# Substitutions in a minibinder against Mini-ribonuclease 3

The binder covered a largely helical surface of Mini-ribonuclease 3 from Bacillota, where acidic side chains lay between patches of nonpolar and histidine residues. All structures and outcomes described here were computational predictions, untested by experiment.

Target sequence: MTTHDIIHAAFPDAAPRDARQLPALTLAYIGDTVYDLYVRTYLLHTLSGNAHALHMAAAKRVCAAGQAAAYRRIEPLLSEEEQAAFRRGRNAHSGTVPKNAQLSDYRIATGVEALVGFLYWTGQDARLSELMQTALECGDNGEKA

Starting 92-residue minibinder: SRFEELERRYREAVAPMRAFARELAERYARTGDEEYFRARFKARRMIEFLRFGFNEYAARYAAGEATDEDGDLIEESIEFFRGYKDDLRDIF

A model of the two together, with the target as the first chain:
């Protein structure tokens, strides 16, 4: 049973929604929360410190620059379907944003969140955990990104 | 004191971000553009991260338990927060 299945059991009357029919920013909406949960879980396992130290470490990981760095570590591992999910998020924008410049870190971060949301929503928990391990465990002295 | 200085810098850092979050909310209300809604959410979460960190420091200071390292972390957190706000404002 996947984490997705356990959570969805709380809402047994909800109609299923196909991940491919969800807008990319909707996938990024849930993916932002799922990514944050992985980050906080990782930090509770790997850091000693007071609540401030944990919050600051989390903030650095979930900010656009931190997510973009994580993407560069996982990019070579992505399947075609995963790359497509990422690109849908990275390319999701509207014409009403005054600066439509593709700022690399912010757009990459939205792509990462859409990818995470896609894997979560489709119940691919094992794959999601595998990618997040690579995304978050890099930067140790023994590993290079 | 170092505490009073860091408290002042904390308040001066947070106020512009709160104003920016209000601006993003107004843009969302006028346009319906979900990018402004998402940007506001991220700005507010960062405000909460800094506020919780400063509150923890203030509590330890009041208890006589704050270390130089605690003050160093708050100072670093304030500068990270300012950079984050500048980056987000440059996008929006």
């Amino acid at each position: 049973m996947t984490t997705h299945d356990i959570i969805h059991a709380a809402f047994p009357d909800a109609a299923p929604r196909d991940a491919r029919q969800l807008p990319a920013l909707t996938l990024a909406y849930i993916g932002d929360t799922v990514y944050d949960l992985y980050v906080r879980t990782y930090l509770l396992h790997t850091l000693s410190g007071n609540a401030h130290a944990l919050h600051m470490a989390a903030a650095k990981r979930v900010c656009a620059a931190g997510q973009a760095a994580a993407y560069r570590r996982i990019e070579p591992l992505l399947s075609e379907e995963e790359q497509a999910a990422f690109r849908r998020g990275r390319n999701a924008h509207s014409g009403t944003v005054p600066k439509n410049a593709q700022l690399s870190d912010y757009r990459i971060a939205t792509g990462v969140e859409a990818l995470v949301g896609f894997l979560y929503w489709t119940g691919q928990d094992a794959r999601l955990s595998e990618l997040m391990q690579t995304a978050l465990e890099c930067g140790d002295n023994g590993e290079k990104a | 004191s170092r505490f009073e200085e860091l408290e002042r810098r904390y308040r001066e850092a947070v106020a512009p971000m709160r104003a920016f979050a209000r601006e993003l909310a107004e843009r969302y209300a006028r346009t319906g553009d979900e990018e402004y809604f998402r940007a506001r959410f991220k700005a507010r979460r960062m405000i909460e991260f800094l506020r919780f960190g400063f509150n923890e420091y203030a509590a330890r200071y009041a208890a006589g338990e704050a270390t130089d390292e605690d003050g160093d972390l708050i100072e670093e957190s304030i500068e990270f927060f300012r950079g984050y706000k500048d980056d987000l404002r440059d996008i929006f």

From the binder's second helix, R38, K42 and R45 formed salt bridges with an acidic cluster, target D32, D36 and E113. On its third helix, L73 and F80 lay along target H52 to C63, while I91 met target L103 and Y106. Each trial altered the baseline, the best binder up to that point.

## Trial 1: K42N and S77T

The modelled interface deteriorated with K42N and S77T. Binder K42 had paired with target D32 and E113, and binder S77 had hydrogen-bonded to target H52. Losing the positive charge may have mattered, but the variant could not be placed reliably.

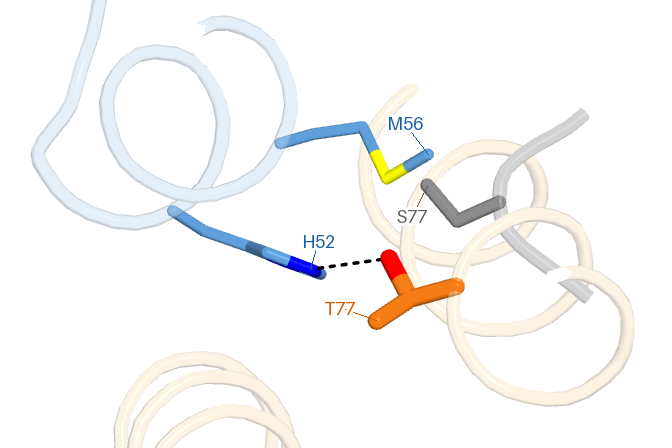
S77T beside target H52 and M56, with the old side chain gray, the new one orange and target residues blue. Here and below, any dashes link polar atoms that lie close in one sampled model; some don't hold up in repeat predictions, and the text doesn't count them.

## Trial 2: R45L and F92W

R45L and F92W made the modelled interaction much weaker. Leucine could not reproduce arginine's salt bridges to target D32 and D36, and tryptophan added bulk where phenylalanine had met target V97 and Y106. The binding geometry was too uncertain to interpret.

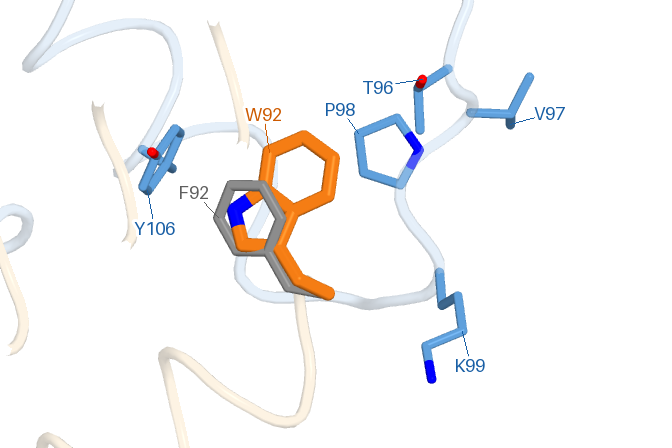
F92W near target V97 and Y106.

## Trial 3: Y36H and I91A

Y36H with I91A was expected to reduce affinity. Binder Y36 had only grazed the target, and histidine made no lasting contact. Alanine at 91 still touched target Y106 but no longer L103, suggesting that this patch preferred a larger nonpolar group.

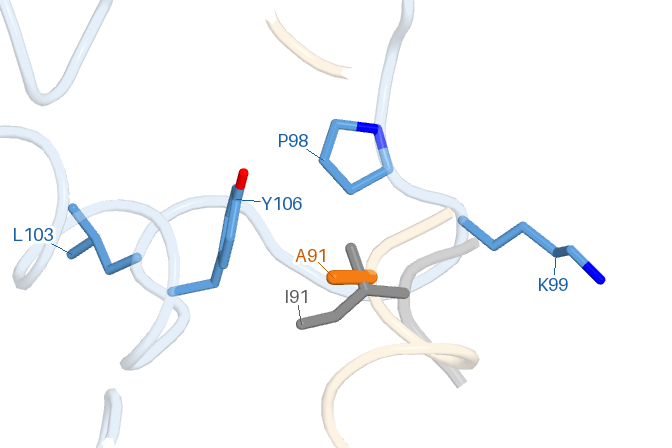
I91A with target L103 and Y106.

## Trial 4: F41Y and F80L

Predicted affinity hardly moved with F41Y and F80L. The tyrosine gained a hydrogen bond to target D32, whereas leucine kept target K60 but gave up M56, A59 and C63. Gain and loss may have cancelled, and neither substitution was kept.

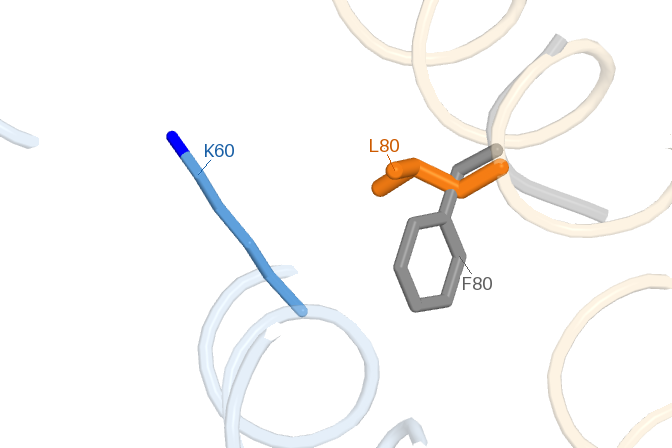
F80L near target K60, with the old binder superimposed on the new pose.

## Trial 5: S77I and I91D

With S77I and I91D, the modelled interaction got weaker. Position 77 exchanged its hydrogen bond to target H52 for packing against M56. Aspartate at 91 hydrogen-bonded to target S104 but left L103, and its charge probably suited those nonpolar surroundings poorly.

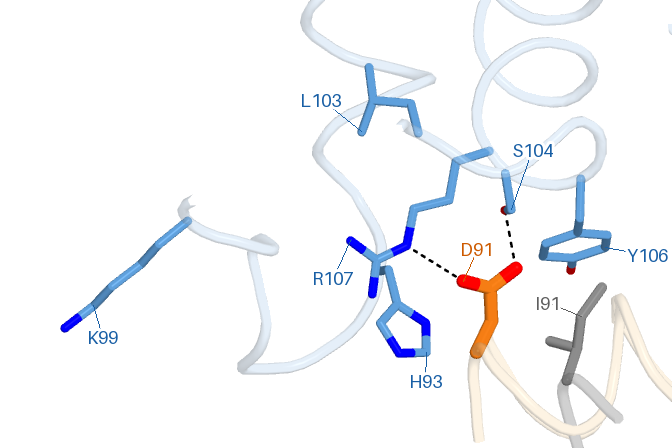
I91D among target L103, S104 and Y106.

## Trial 6: R27W and E56T

R27W and E56T left the modelled interface about as good as before and were not retained. Position 27, on the binder's first helix, had no persistent partner, and threonine at 56 rested against target H52 as glutamate had.

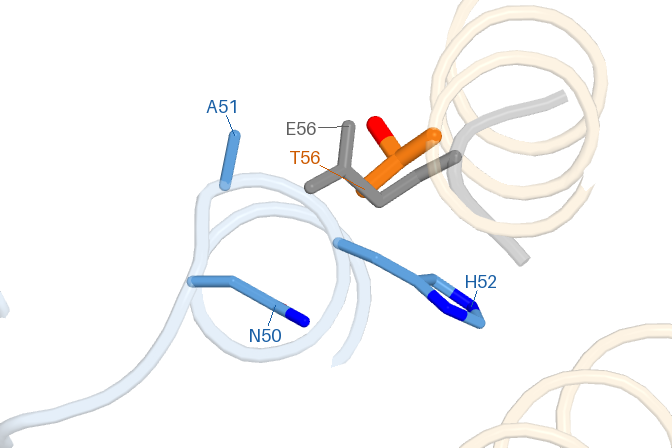
E56T beside target N50, A51 and H52.

## Trial 7: Y36F and R89G

Y36F and R89G made little difference to predicted affinity. Removing the tyrosine hydroxyl cost only a glancing touch with target V97 and T96, and position 89 engaged the target in neither form. The starting design remained the baseline.

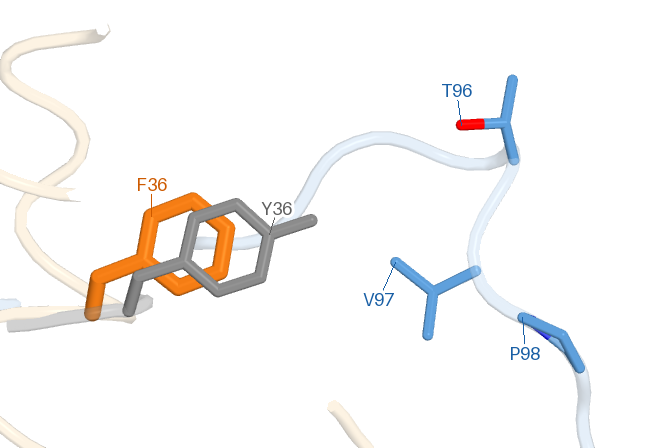
Y36F near target T96, V97 and P98.

## Trial 8: F52S and D87N

The modelled interface improved with F52S and D87N, and both entered the baseline. Serine preserved the contact with target H55, while position 87 still lacked a regular partner. Binder E56 gained target A51, and binder L73 and S77 gained target M56. Removing the ring may have let the helices settle closer, although neither substitution was tested alone.

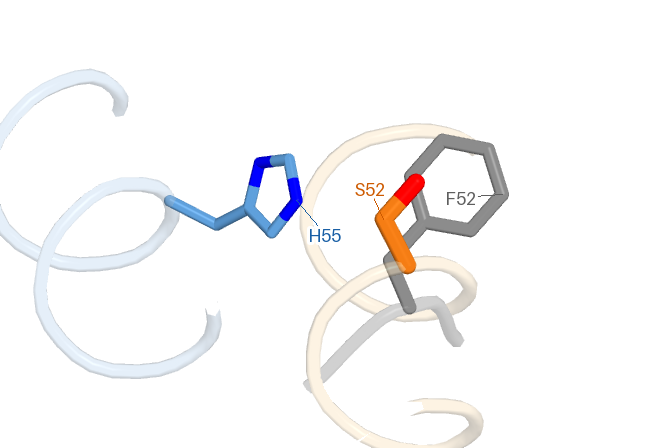
F52S next to target H55.

## Trial 9: E35Q and D90A

After E35Q and D90A, the modelled interaction was about as strong, and the baseline stood. Glutamine kept target H93 but lost V97 and the salt bridge to R107, suggesting that this charge pair was dispensable. Alanine removed only a marginal contact with target N100.

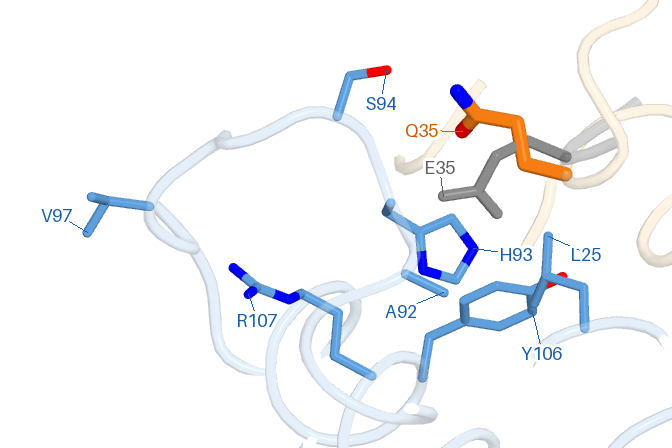
E35Q among target H93, V97 and R107.

## Trial 10: L73H and I91G

L73H and I91G were expected to reduce affinity greatly. Leucine had covered target H52, A53 and M56, whereas histidine engaged only H52, adding a backbone hydrogen bond. Glycine gave up isoleucine's packing against target Q102 and Y106. Thinner nonpolar contact at both ends of the third helix was the likely cost.

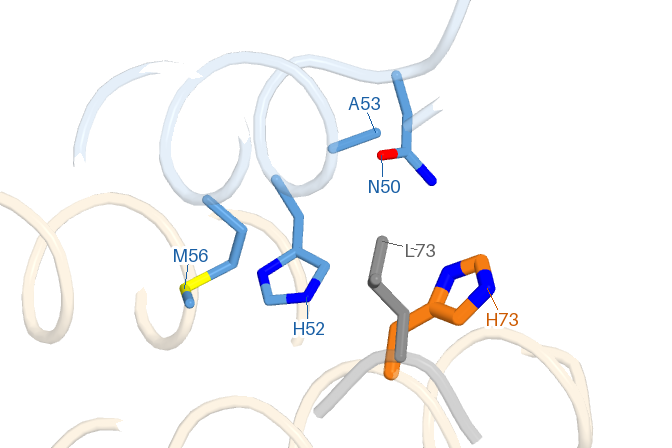
L73H with target H52, A53 and M56.

## Trial 11: R45N and L73T

R45N and L73T weakened the modelled interaction. Neutral asparagine offered a hydrogen bond to target D32 in place of salt bridges to D32 and D36. Threonine retained target H52 and A53 but fell short of M56. Either shortening could have been responsible.

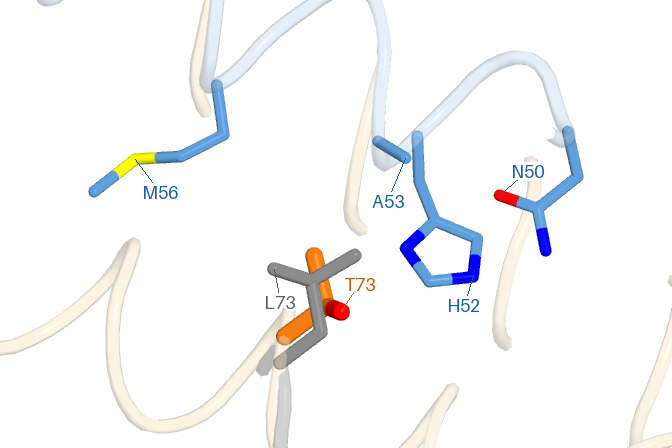
L73T beside target H52, A53 and M56.

## Trial 12: R45A and F80I

The modelled interface deteriorated sharply with R45A and F80I. Alanine lost the target's acidic pair and V62, and isoleucine held target K60 and C63 without M56 or A59. Because leucine at 80 had been tolerated alongside F41Y, the missing arginine seemed the likelier cause.

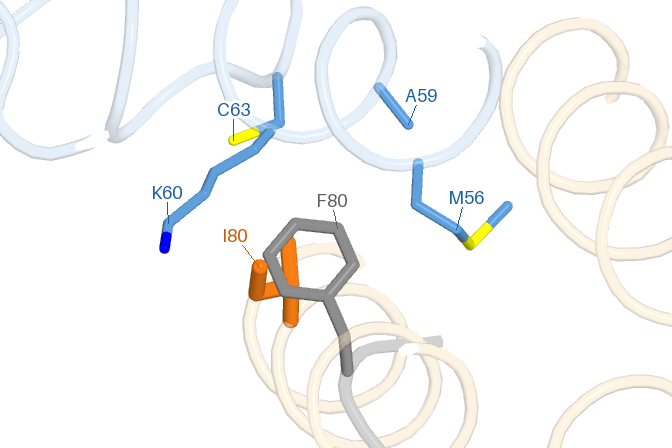
F80I with target M56, A59, K60 and C63.

## Trial 13: F37M and L88K

Predicted affinity fell with F37M and L88K. The phenylalanine had leaned on target Y29 and the leucine on target Y106, and neither replacement held a contact. Flexible chains, particularly charged lysine, probably covered these aromatic rings less well.

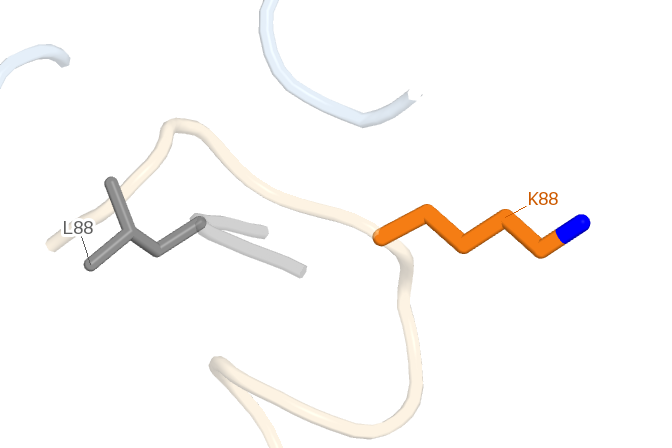
L88K, with the old binder overlaid on the new pose and no target residue near enough to draw.

## Trial 14: E35N and I74M

E35N and I74M were expected to enhance affinity, and both were carried forward. Asparagine traded glutamate's contacts with target H93, V97 and R107 for a hydrogen bond to the backbone of target A92. Methionine lay against target H52, as isoleucine had. The short amide may have fitted the backbone well, but the contributions were not separated.

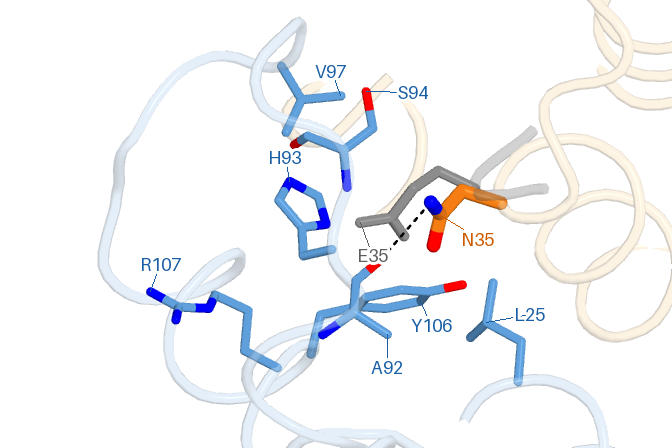
E35N near target A92, H93 and R107.

## Trial 15: N35D and M74I

The modelled interaction became much weaker with N35D and M74I. Aspartate hydrogen-bonded to target S94 instead of the A92 backbone, while isoleucine stayed on target H52. Since isoleucine had served in earlier baselines, aspartate was the stronger suspect: unlike an amide, its carboxylate cannot donate a hydrogen bond.

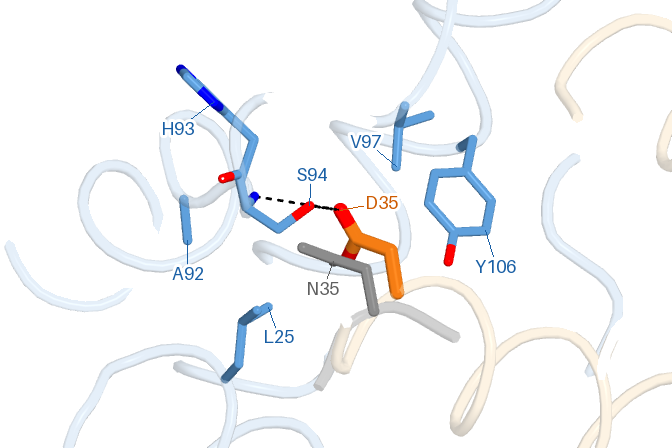
N35D near target A92, H93 and S94.

## Trial 16: D90R and I91R

D90R and I91R caused the modelled interface to deteriorate. Binder R90 merely brushed target N100. Binder R91 touched target L103 and hydrogen-bonded to the Q102 backbone, but both it and binder L88 lost target Y106. The polar gain apparently did not repay the lost packing.

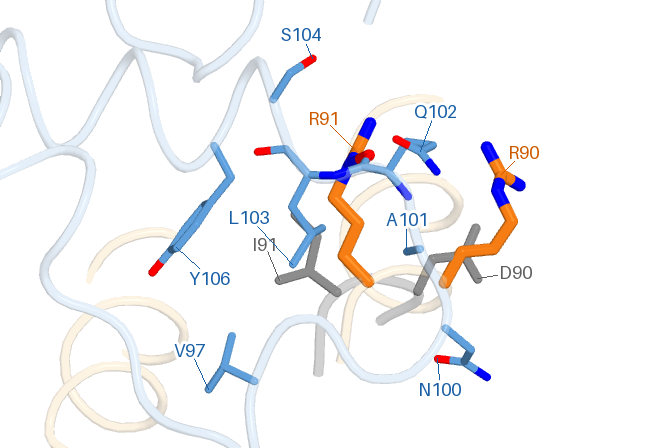
D90R and I91R among target N100, Q102, L103 and Y106.

## Trial 17: R45M and G53S

A large drop in affinity was predicted for R45M and G53S. Methionine, long but uncharged, scarcely reached target D32 and V62, again pointing to a need for arginine's charge. Position 53 swapped a backbone hydrogen bond with target H52 for packing against M56, and binder S77 also lost its bond to that histidine, which may have added to the cost.

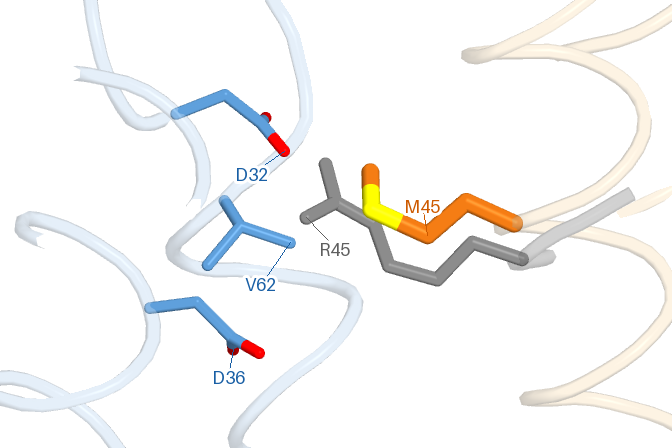
R45M with target D32, D36 and V62.

## Trial 18: F41M and E56D

With F41M and E56D, the modelled interaction got stronger, and the pair joined the baseline. Position 41 remained peripheral, skimming target Y29 instead of D32. Glutamate had rested on target N50 and H52; the shorter aspartate met A51 and H52 and hydrogen-bonded to the latter's backbone. Binder R60 and D70 also engaged target N50, so a closer fit there was a plausible, though unproven, explanation.

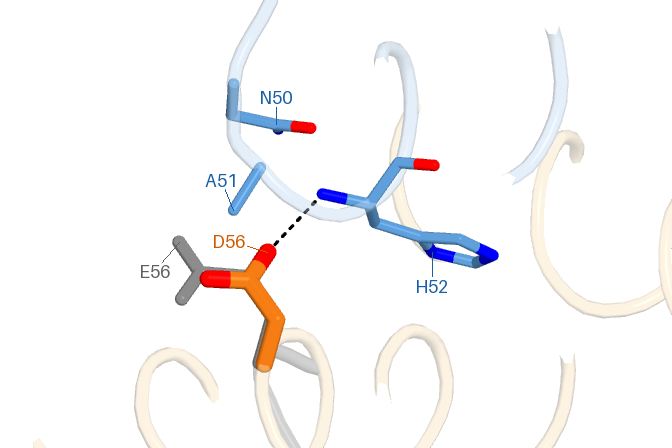
E56D beside target N50, A51 and H52.

## Trial 19: F37Y and L73E

Under F37Y and L73E, the modelled interface deteriorated severely. Tyrosine gained target Y29, but glutamate left target A53 and M56 and hardly met H52. Hydrogen bonds from binder D70 and S77 also disappeared, consistent with a charge disrupting a site suited to leucine.

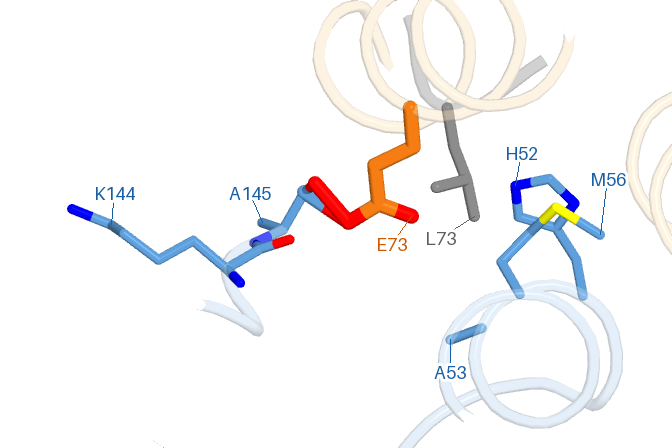
L73E near target H52, A53 and M56.

## The resulting design

The best design came from trial 18 and carried E35N, F41M, F52S, E56D, I74M and D87N. Its interface was predicted with confidence and was far better than the starting one.

Final sequence: SRFEELERRYREAVAPMRAFARELAERYARTGDENYFRARMKARRMIEFLRSGFNDYAARYAAGEATDEDGDLMEESIEFFRGYKDNLRDIF

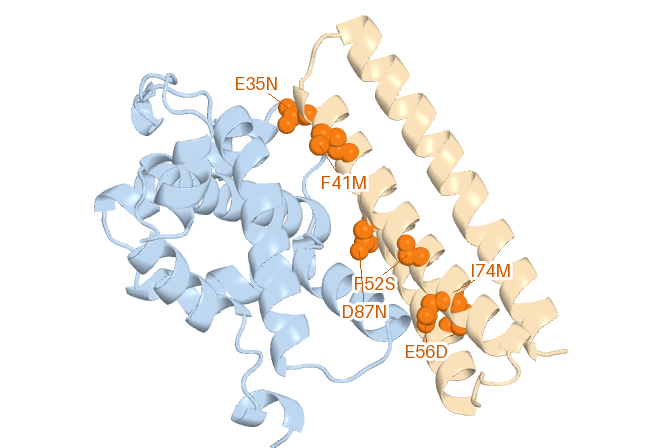
The final complex, with the target pale blue, the binder pale orange and substituted side chains as orange spheres.

## What the target wants from a binder

The predictions favored positive side chains at binder positions 38, 42 and 45, facing the acidic cluster around target D32 and E113. Every variant lacking R45 or K42 fared worse, although each carried a second substitution.

Around these charges, they favored substantial nonpolar side chains: binder F49 and F80 around target A59, binder L73 against target A53 and M56, and binder L88 and I91 on target Y106. Short polar residues accompanied the gains, with binder S52 beside target H55 and binder N35 and D56 bonding to the target's backbone.

The changes to avoid, on this paired and computed evidence, were neutralizing position 42 or 45, placing aspartate at 35, shrinking 73 or 91, and introducing charge at 73, 88 or 91.